# A nanobody against a Chloroflexota response regulator

The target is a response regulator from a Chloroflexota bacterium.

Target sequence: MTSDEPEATTHNETNRQTILLVVDDDEDIGEFIAQALKDETPYQVLHVTDAARALETINSIKPSLFILDYSLPGIDGLKLADHLHLVEGLETIPIVMMSAVSPPAKEMRKRKITFLSKPFELNDLFATIEKLLAEQKK

Starting nanobody, numbered sequentially along the chain: QVQLQESGGGLVQPGGSLRLSCAASGSGFLTDPLGWYRQVPGKERELVATINSNGRAAFADSARGRFTISRGNAKNTVYLQMNNLKPEDTAVYYCWSISPIRKGEETWGQGTQVTVSS

Modelled complex:
């Protein structure tokens, strides 16, 4: 019976759908992260394996947060972040950058990117995501 | 694979305008993100503007409000209209694309010089 939905529907003027986009060329790691997020959060989670796919994906969806691997084929995660933040409507969408090797400090300071050092605990990833999403909510 | 060739660069006075063209040939023009970078000697290439397959444009802060980017589908060409040019816009401008099919492989044109006289 779905009759209780009308009241909730008429009450929900704020239609926010939280979409996380994971960009990681390692299919095993990227899919593991995406699945862990799907299992532990109510968010929609998408995974793509390269920067060009990420740029194509944002044509049709508006992610609420990006989770980028620093090491990507073609352009790296920092250059991808620059491209994503140039897009109208995505300028302030938070980015978590995953890397085994710390990017140069000056490059991180120029960009408002949250760095997550590999290896990381999944709970640290979850906490980072929740913090960043809470900061975005108005 | 797409191949890119720029044209339209030249010498212009401050406050002037130029229109750069990027002719694309080969496969991928309709599906690949395209855009423009620029490079001042001694510096890294700098992203200026991009346009995706559905015409959605994006601009660096230095270009926003002064430059526009568009597609001419009939000619497989991307245009960068540059207005109110300043001496700091002097650079080699490169057309750029990135291929989803080739796992994010970049393609660059040969570059076209823009010089804004001081």
């Amino acid at each position: 019976m779905t009759s209780d939905e009308p009241e909730a529907t008429t009450h929900n003027e704020t239609n926010r759908q939280t979409i996380l986009l994971v960009v990681d060329d390692d299919e095993d790691i990227g899919e593991f992260i995406a699945q862990a997020l799907k299992d532990e959060t109510p968010y929609q989670v998408l995974h793509v394996t390269d920067a060009a796919r990420a740029l194509e994906t944002i044509n049709s969806i508006k992610p609420s947060l990006f989770i980028l691997d620093y090491s990507l084929p073609g352009i790296d995660g920092l250059k991808l972040a620059d491209h994503l933040h140039l897009v109208e409507g995505l300028e302030t969408i938070p980015i978590v950058m995953m890397s085994a090797v710390s990017p140069p400090a000056k490059e991180m300071r120029k960009r408002k990117i949250t760095f997550l050092s590999k290896p990381f605990e999944l709970n640290d990833l979850f906490a980072t995501i929740e913090k960043l999403l809470a900061e975005q909510k108005k | 694979q797409v191949q890119l060739q720029e044209s339209g660069g030249g010498l212009v006075q401050p406050g002037g305008s130029l229109r750069l063209s990027c002719a694309a040939s080969g496969s991928g023009f309709l599906t690949d993100p395209l855009g423009w970078y620029r490079q001042v000697p001694g510096k890294e290439r700098e992203l200026v503007a991009t346009i995706n397959s559905n015409g959605r444009a994006a601009f660096a802060d230095s270009a926003r409000g002064r430059f526009t980017i568009s597609r001419g589908n009939a000619k497989n060409t991307v245009y960068l209209q540059m207005n109110n040019l300043k001496p700091e816009d002097t650079a080699v401008y490169y057309c750029w694309s990135i291929s989803p099919i080739r796992k994010g492989e970049e393609t660059w044109g040969q570059g076209t010089q823009v010089t804004v006289s001081s």

All structures and shifts in binding here come from computation, not measurement.

## The binder's CDR3 loop

The binder's Trp96 rests against the target's His83. Does p.Trp96Thr leave affinity intact? No, predicted affinity drops sharply. The model cannot place the variant reliably, which suggests that small threonine is no substitute for a broad aromatic ring against histidine.

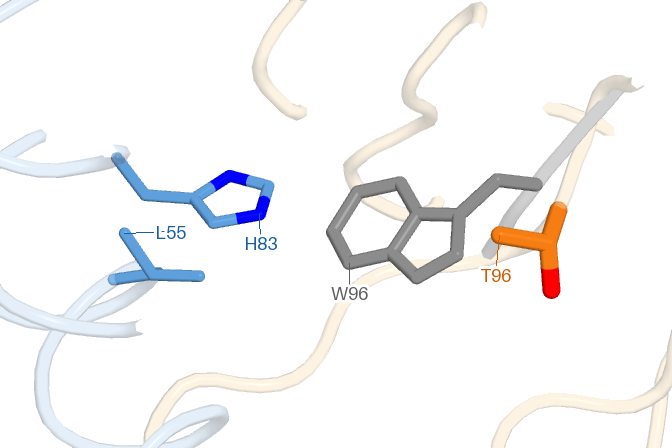
The edit p.Trp96Thr, overlaid on the earlier design's pose, with the old side chain gray, the new one orange and target Leu55 and His83 blue. Each close-up shows one of several predicted models, with close polar atoms joined by dashes; only those that persist from model to model count as bonds in the text.

The binder's Ile98 nestles against target Ala52 and Ile75. Is p.Ile98Ala likely to gain or lose affinity? It is predicted to lose a great deal. No trustworthy bound arrangement emerges, probably because alanine's methyl group cannot fill this hydrophobic patch.

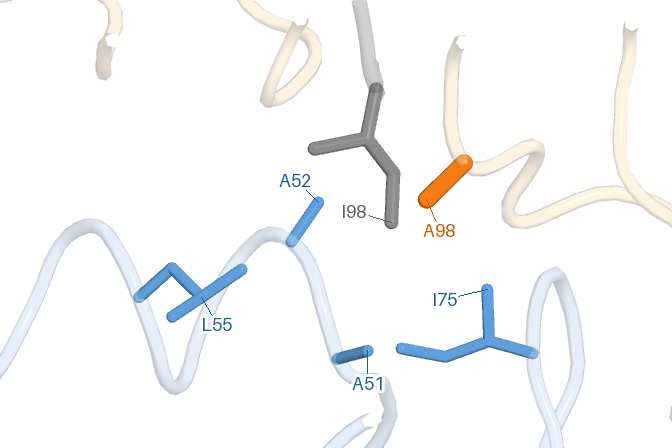
The edit p.Ile98Ala beside target Ala51, Ala52, Leu55 and Ile75.

Consider p.Lys103Tyr, at a lysine that only grazes target Asp50, Pro73 and Gly74. Does it raise, lower or preserve binding? It lowers predicted binding steeply, and the variant's placement is uncertain. Such faint contacts explain little, though a positive charge near the acidic Asp50 may matter. The starting design remains the running best.

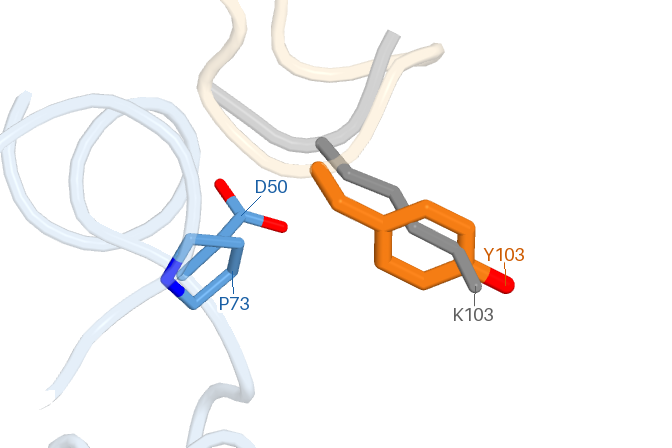
The edit p.Lys103Tyr near target Asp50 and Pro73.

## Around the target's Leu86 and Val87

The binder's Ala58, in CDR2, lies against target Leu86 and Val87. Does p.Ala58Asn leave affinity unchanged? No, predicted affinity actually increases, and this variant becomes the running best.

Asn58 keeps the same partners. Elsewhere, binder Ile98 picks up target Leu55, while binder Arg56 loses its hydrogen bond to the backbone of target Ile58. The gain may come from a small shift in how the nanobody sits.

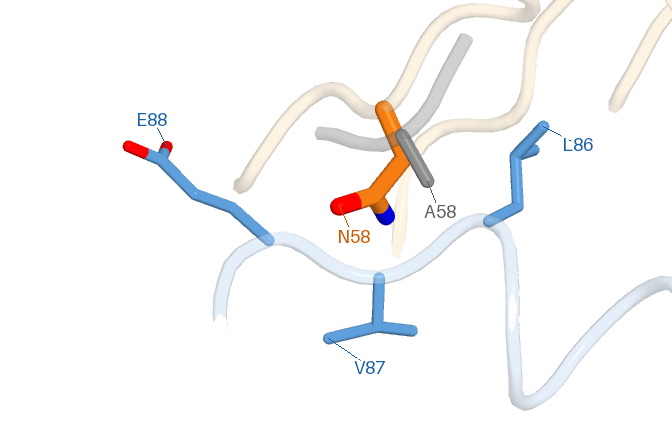
The edit p.Ala58Asn with target Leu86, Val87 and Glu88.

## The patch around the target's Ala52

The binder's Gly104 skims target Asp50, Ala52 and the loop from Pro73 to Ile75. Is p.Gly104Ser likely to gain or lose affinity? Likely neither: predicted affinity holds, and the edit is not kept.

Serine hydrogen-bonds to target Asp50 and the backbone of Ala51 and Ala52, and binder Tyr37 meets target Lys79. However, binder Ile98 loses target Ala51 and Leu55, so the gains and losses may cancel.

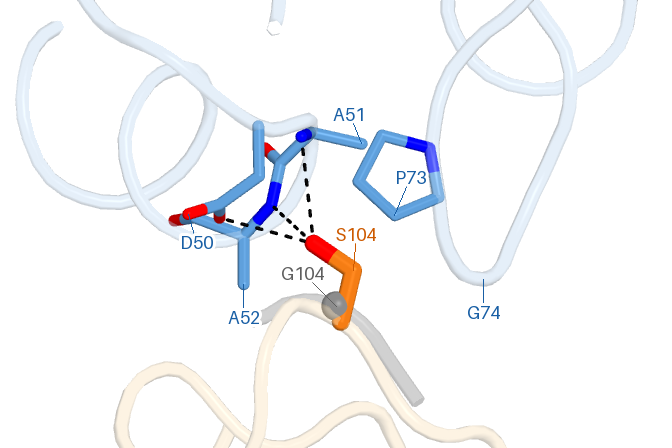
The edit p.Gly104Ser among target Asp50, Ala51, Ala52, Pro73 and Gly74.

In the running best, Ile98 touches target Ala51, Ala52, Leu55 and Ile75. Does p.Ile98Thr raise, lower or preserve binding? It greatly lowers modelled binding, leaving no dependable pose. Threonine is branched like isoleucine, but it is shorter and carries a hydroxyl, which probably suits these nonpolar neighbours poorly.

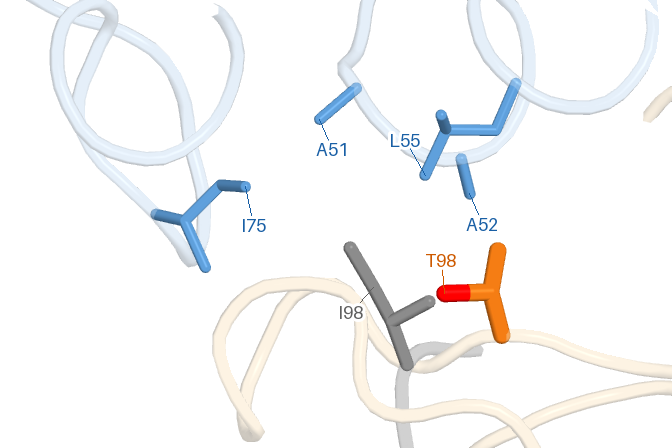
The edit p.Ile98Thr facing target Ala51, Ala52, Leu55 and Ile75.

## The edge of CDR2

The binder's Phe59 just brushes target Leu86. Does p.Phe59Tyr leave affinity intact? Yes, predicted affinity is about the same, and the running best stands. Tyrosine makes equally light contact, while binder Tyr37 reaches target Lys79. The added hydroxyl seems to have little to do here.

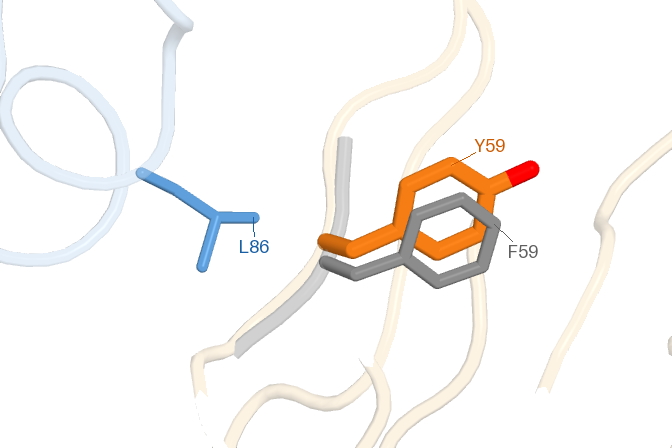
The edit p.Phe59Tyr next to target Leu86.

Is p.Phe59Trp, which puts a larger ring in the same spot beside target Leu86, likely to gain or lose affinity? It is predicted to lose heavily.

Tryptophan still hardly reaches the leucine. Binder Pro100 gains target Glu56, and binder Ile98 loses target Leu55. The extra bulk may disturb the nanobody's seating, but the contacts do not explain so large a loss.

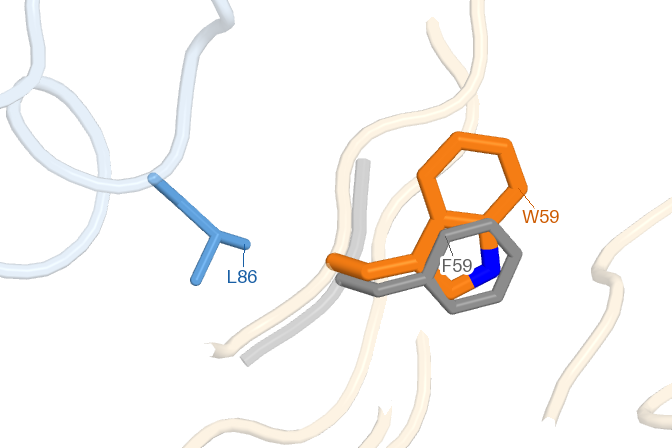
The edit p.Phe59Trp alongside target Leu86.

Consider p.Phe59Val, which removes the ring that grazes target Leu86. Does it raise, lower or preserve binding? It preserves computed binding, and the running best keeps Phe59. The contacts are essentially unchanged, suggesting that this position does not need an aromatic side chain.

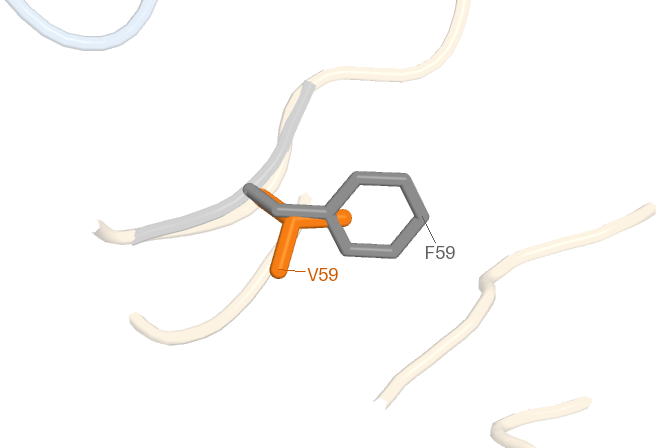
The edit p.Phe59Val, with no target residue close enough to draw.

## Along the target's Pro73 to Ile75 loop

The binder's Glu106 leans on target Ile75 and forms a salt bridge with target Lys79. Does p.Glu106Gln leave affinity intact? No, predicted affinity falls a long way, and no reliable complex emerges. Glutamine is nearly the same shape but neutral, so the missing negative charge is the likely cause.

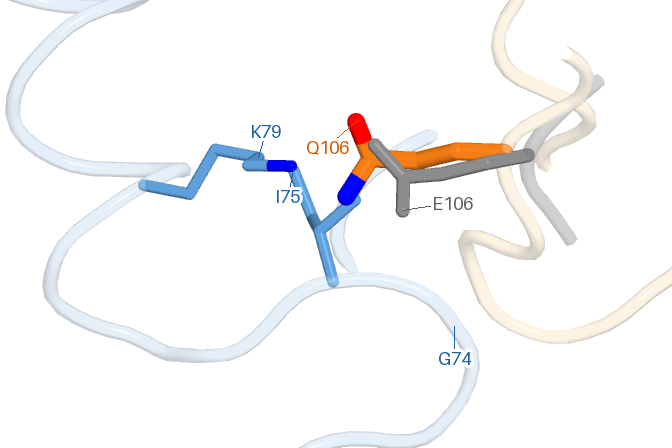
The edit p.Glu106Gln, overlaid on the earlier design's pose, with target Gly74, Ile75 and Lys79.

The binder's Gly104 sits lightly against this loop and target Asp50 and Ala52. Is p.Gly104Val likely to gain or lose affinity? It is expected to lose affinity.

Valine presses on target Asp50 and Pro73, and binder Pro33 meets target Leu55, but binder Ile98 again loses target Ala51 and Leu55. Valine may pay the same price as serine without the compensating hydrogen bonds.

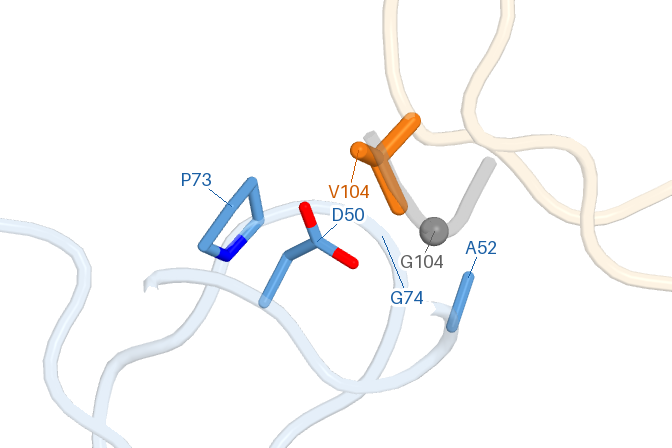
The edit p.Gly104Val beside target Asp50, Ala52, Pro73 and Gly74.

Consider p.Gly104Asn, at the same loosely contacting glycine. Does it raise, lower or preserve binding? It lowers predicted binding severely.

Asparagine contacts target Asp50 and Ala51 and hydrogen-bonds to the Ala52 backbone. Binder Leu47 reaches target Asp82, and binder Ser53 hydrogen-bonds to target Glu56. Binder Ile98 loses the same partners as with serine, so that alone cannot explain the drop. There may be too little room for anything larger than serine.

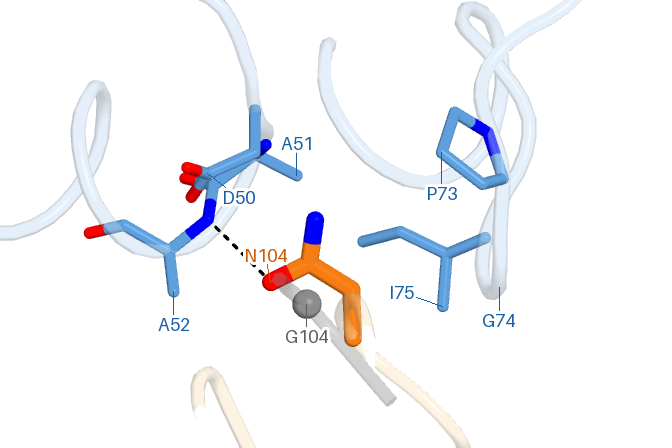
The edit p.Gly104Asn amid target Asp50, Ala51, Ala52, Pro73, Gly74 and Ile75.

## CDR2 and the target's Asn59

The binder's Asn52 hydrogen-bonds to target Asn59. Does p.Asn52Ser leave affinity where it is? No, predicted affinity rises, and the edit joins p.Ala58Asn in the running best.

Serine makes only glancing contact with target Asn59, while binder Leu47 gains target Asp82. A smaller side chain may let the surrounding residues settle better, outweighing the lost hydrogen bond.

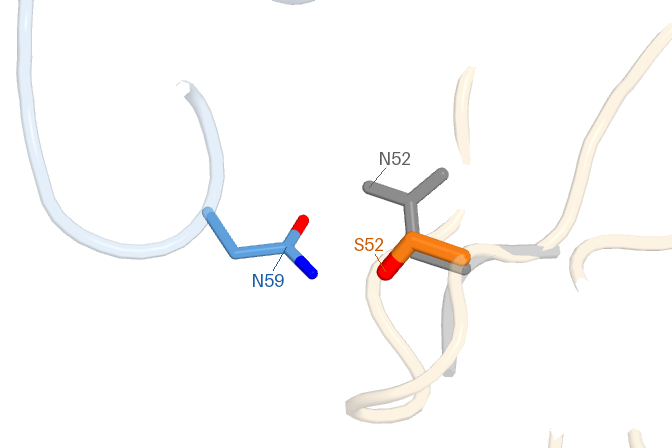
The edit p.Asn52Ser opposite target Asn59.

The next round replaces that serine, which hardly touches target Asn59. Is p.Ser52Thr likely to gain or lose affinity? A large loss is predicted, so serine stays.

Threonine's own contact is just as faint, but target Asn59 loses a hydrogen bond from binder Ser53 and packing from binder Asn54. Binder Pro100 gains target Glu56. The added methyl group plausibly nudges CDR2 out of position.

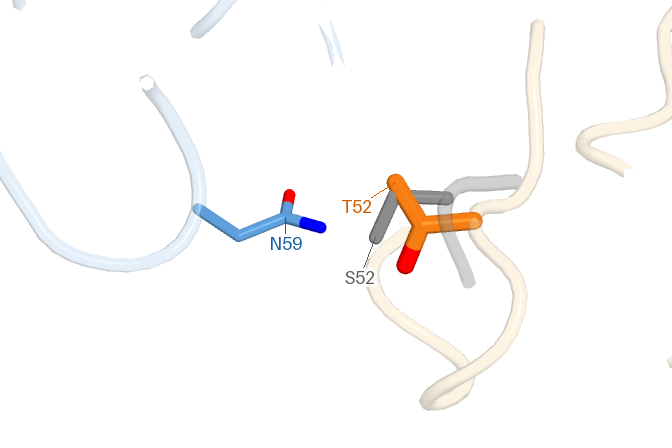
The edit p.Ser52Thr near target Asn59.

## CDR3 and the target helix starting at Ala51

Consider p.Pro100Leu, where the binder's proline rests on target Ala52. Does it raise, lower or preserve binding? It raises predicted binding and is carried into the running best.

Leucine covers both Ala52 and Arg53 of the target. Binder Glu106 adds packing against target Lys79, while binder Leu47 and Lys103 let go of target Asp82 and Pro73, respectively. Leucine's longer nonpolar reach may explain the gain, as may a loop freed from proline's rigidity.

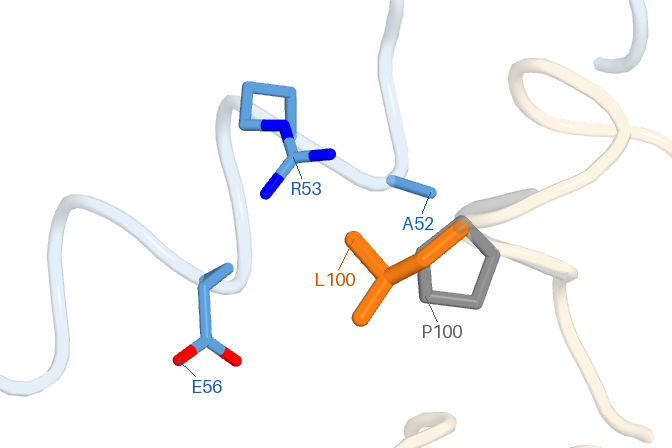
The edit p.Pro100Leu with target Ala52, Arg53 and Glu56.

The binder's Ile98 still sits against target Ala51, Ala52, Leu55 and Ile75. Does p.Ile98Leu leave affinity intact? Yes, computed affinity holds, and the running best keeps isoleucine.

Leucine retains these partners except Leu55, which binder Pro33 now touches, and binder Glu106 loses its packing on target Lys79. Set beside alanine and threonine, this suggests that nonpolar bulk matters more here than exact shape.

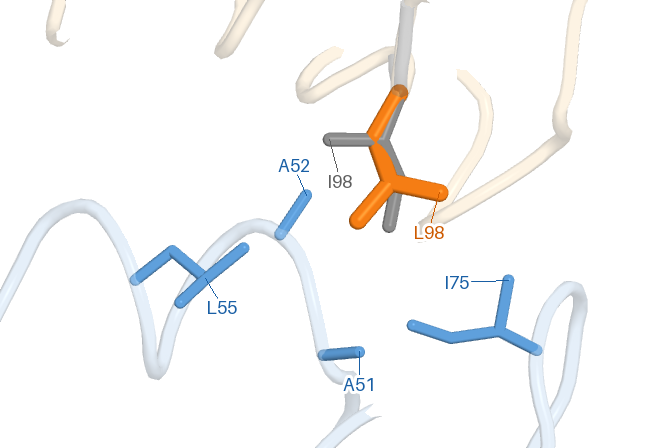
The edit p.Ile98Leu against target Ala51, Ala52, Leu55 and Ile75.

## The whole interface

The overall best design combines p.Ala58Asn, p.Asn52Ser and p.Pro100Leu. It is predicted to bind far better than the starting nanobody, and its interface is modelled with confidence.

Final sequence: QVQLQESGGGLVQPGGSLRLSCAASGSGFLTDPLGWYRQVPGKERELVATISSNGRANFADSARGRFTISRGNAKNTVYLQMNNLKPEDTAVYYCWSISLIRKGEETWGQGTQVTVSS

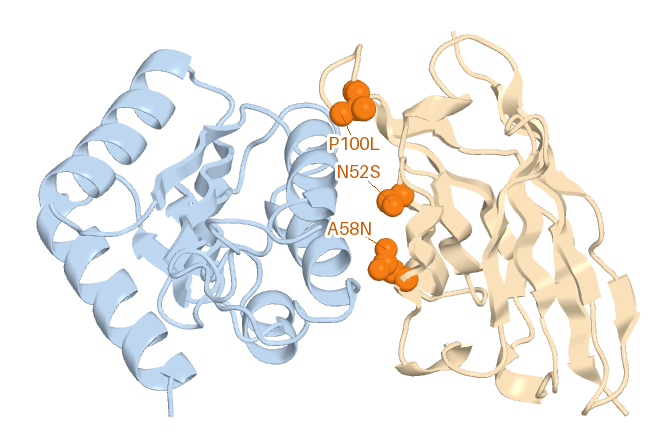
The final complex, with the target pale blue, the binder pale orange and side chains that differ from the start as orange spheres.

The predictions favor a binder anchored by CDR3. That means tryptophan at 96 against target His83, isoleucine or leucine at 98 on the patch around target Ala52 and Ile75, and negatively charged glutamate at 106 for target Lys79. They also prefer leucine to proline at 100, and lysine to tyrosine at 103.

In CDR2, they favor small serine at 52 and asparagine at 58, beside target Leu86 and Val87. The binder's framework residues Tyr37 and Leu47 also contact target His83, and its Glu44 lies near the like-charged target Glu107, though no round tests these positions.

The predictions argue against shrinking binder residues 96 or 98, neutralizing 106, or adding threonine at 52, tryptophan at 59, or valine or asparagine at 104. Against this target, they appear to reward a filled hydrophobic patch, an intact salt bridge and uncrowded loops more than extra hydrogen bonds.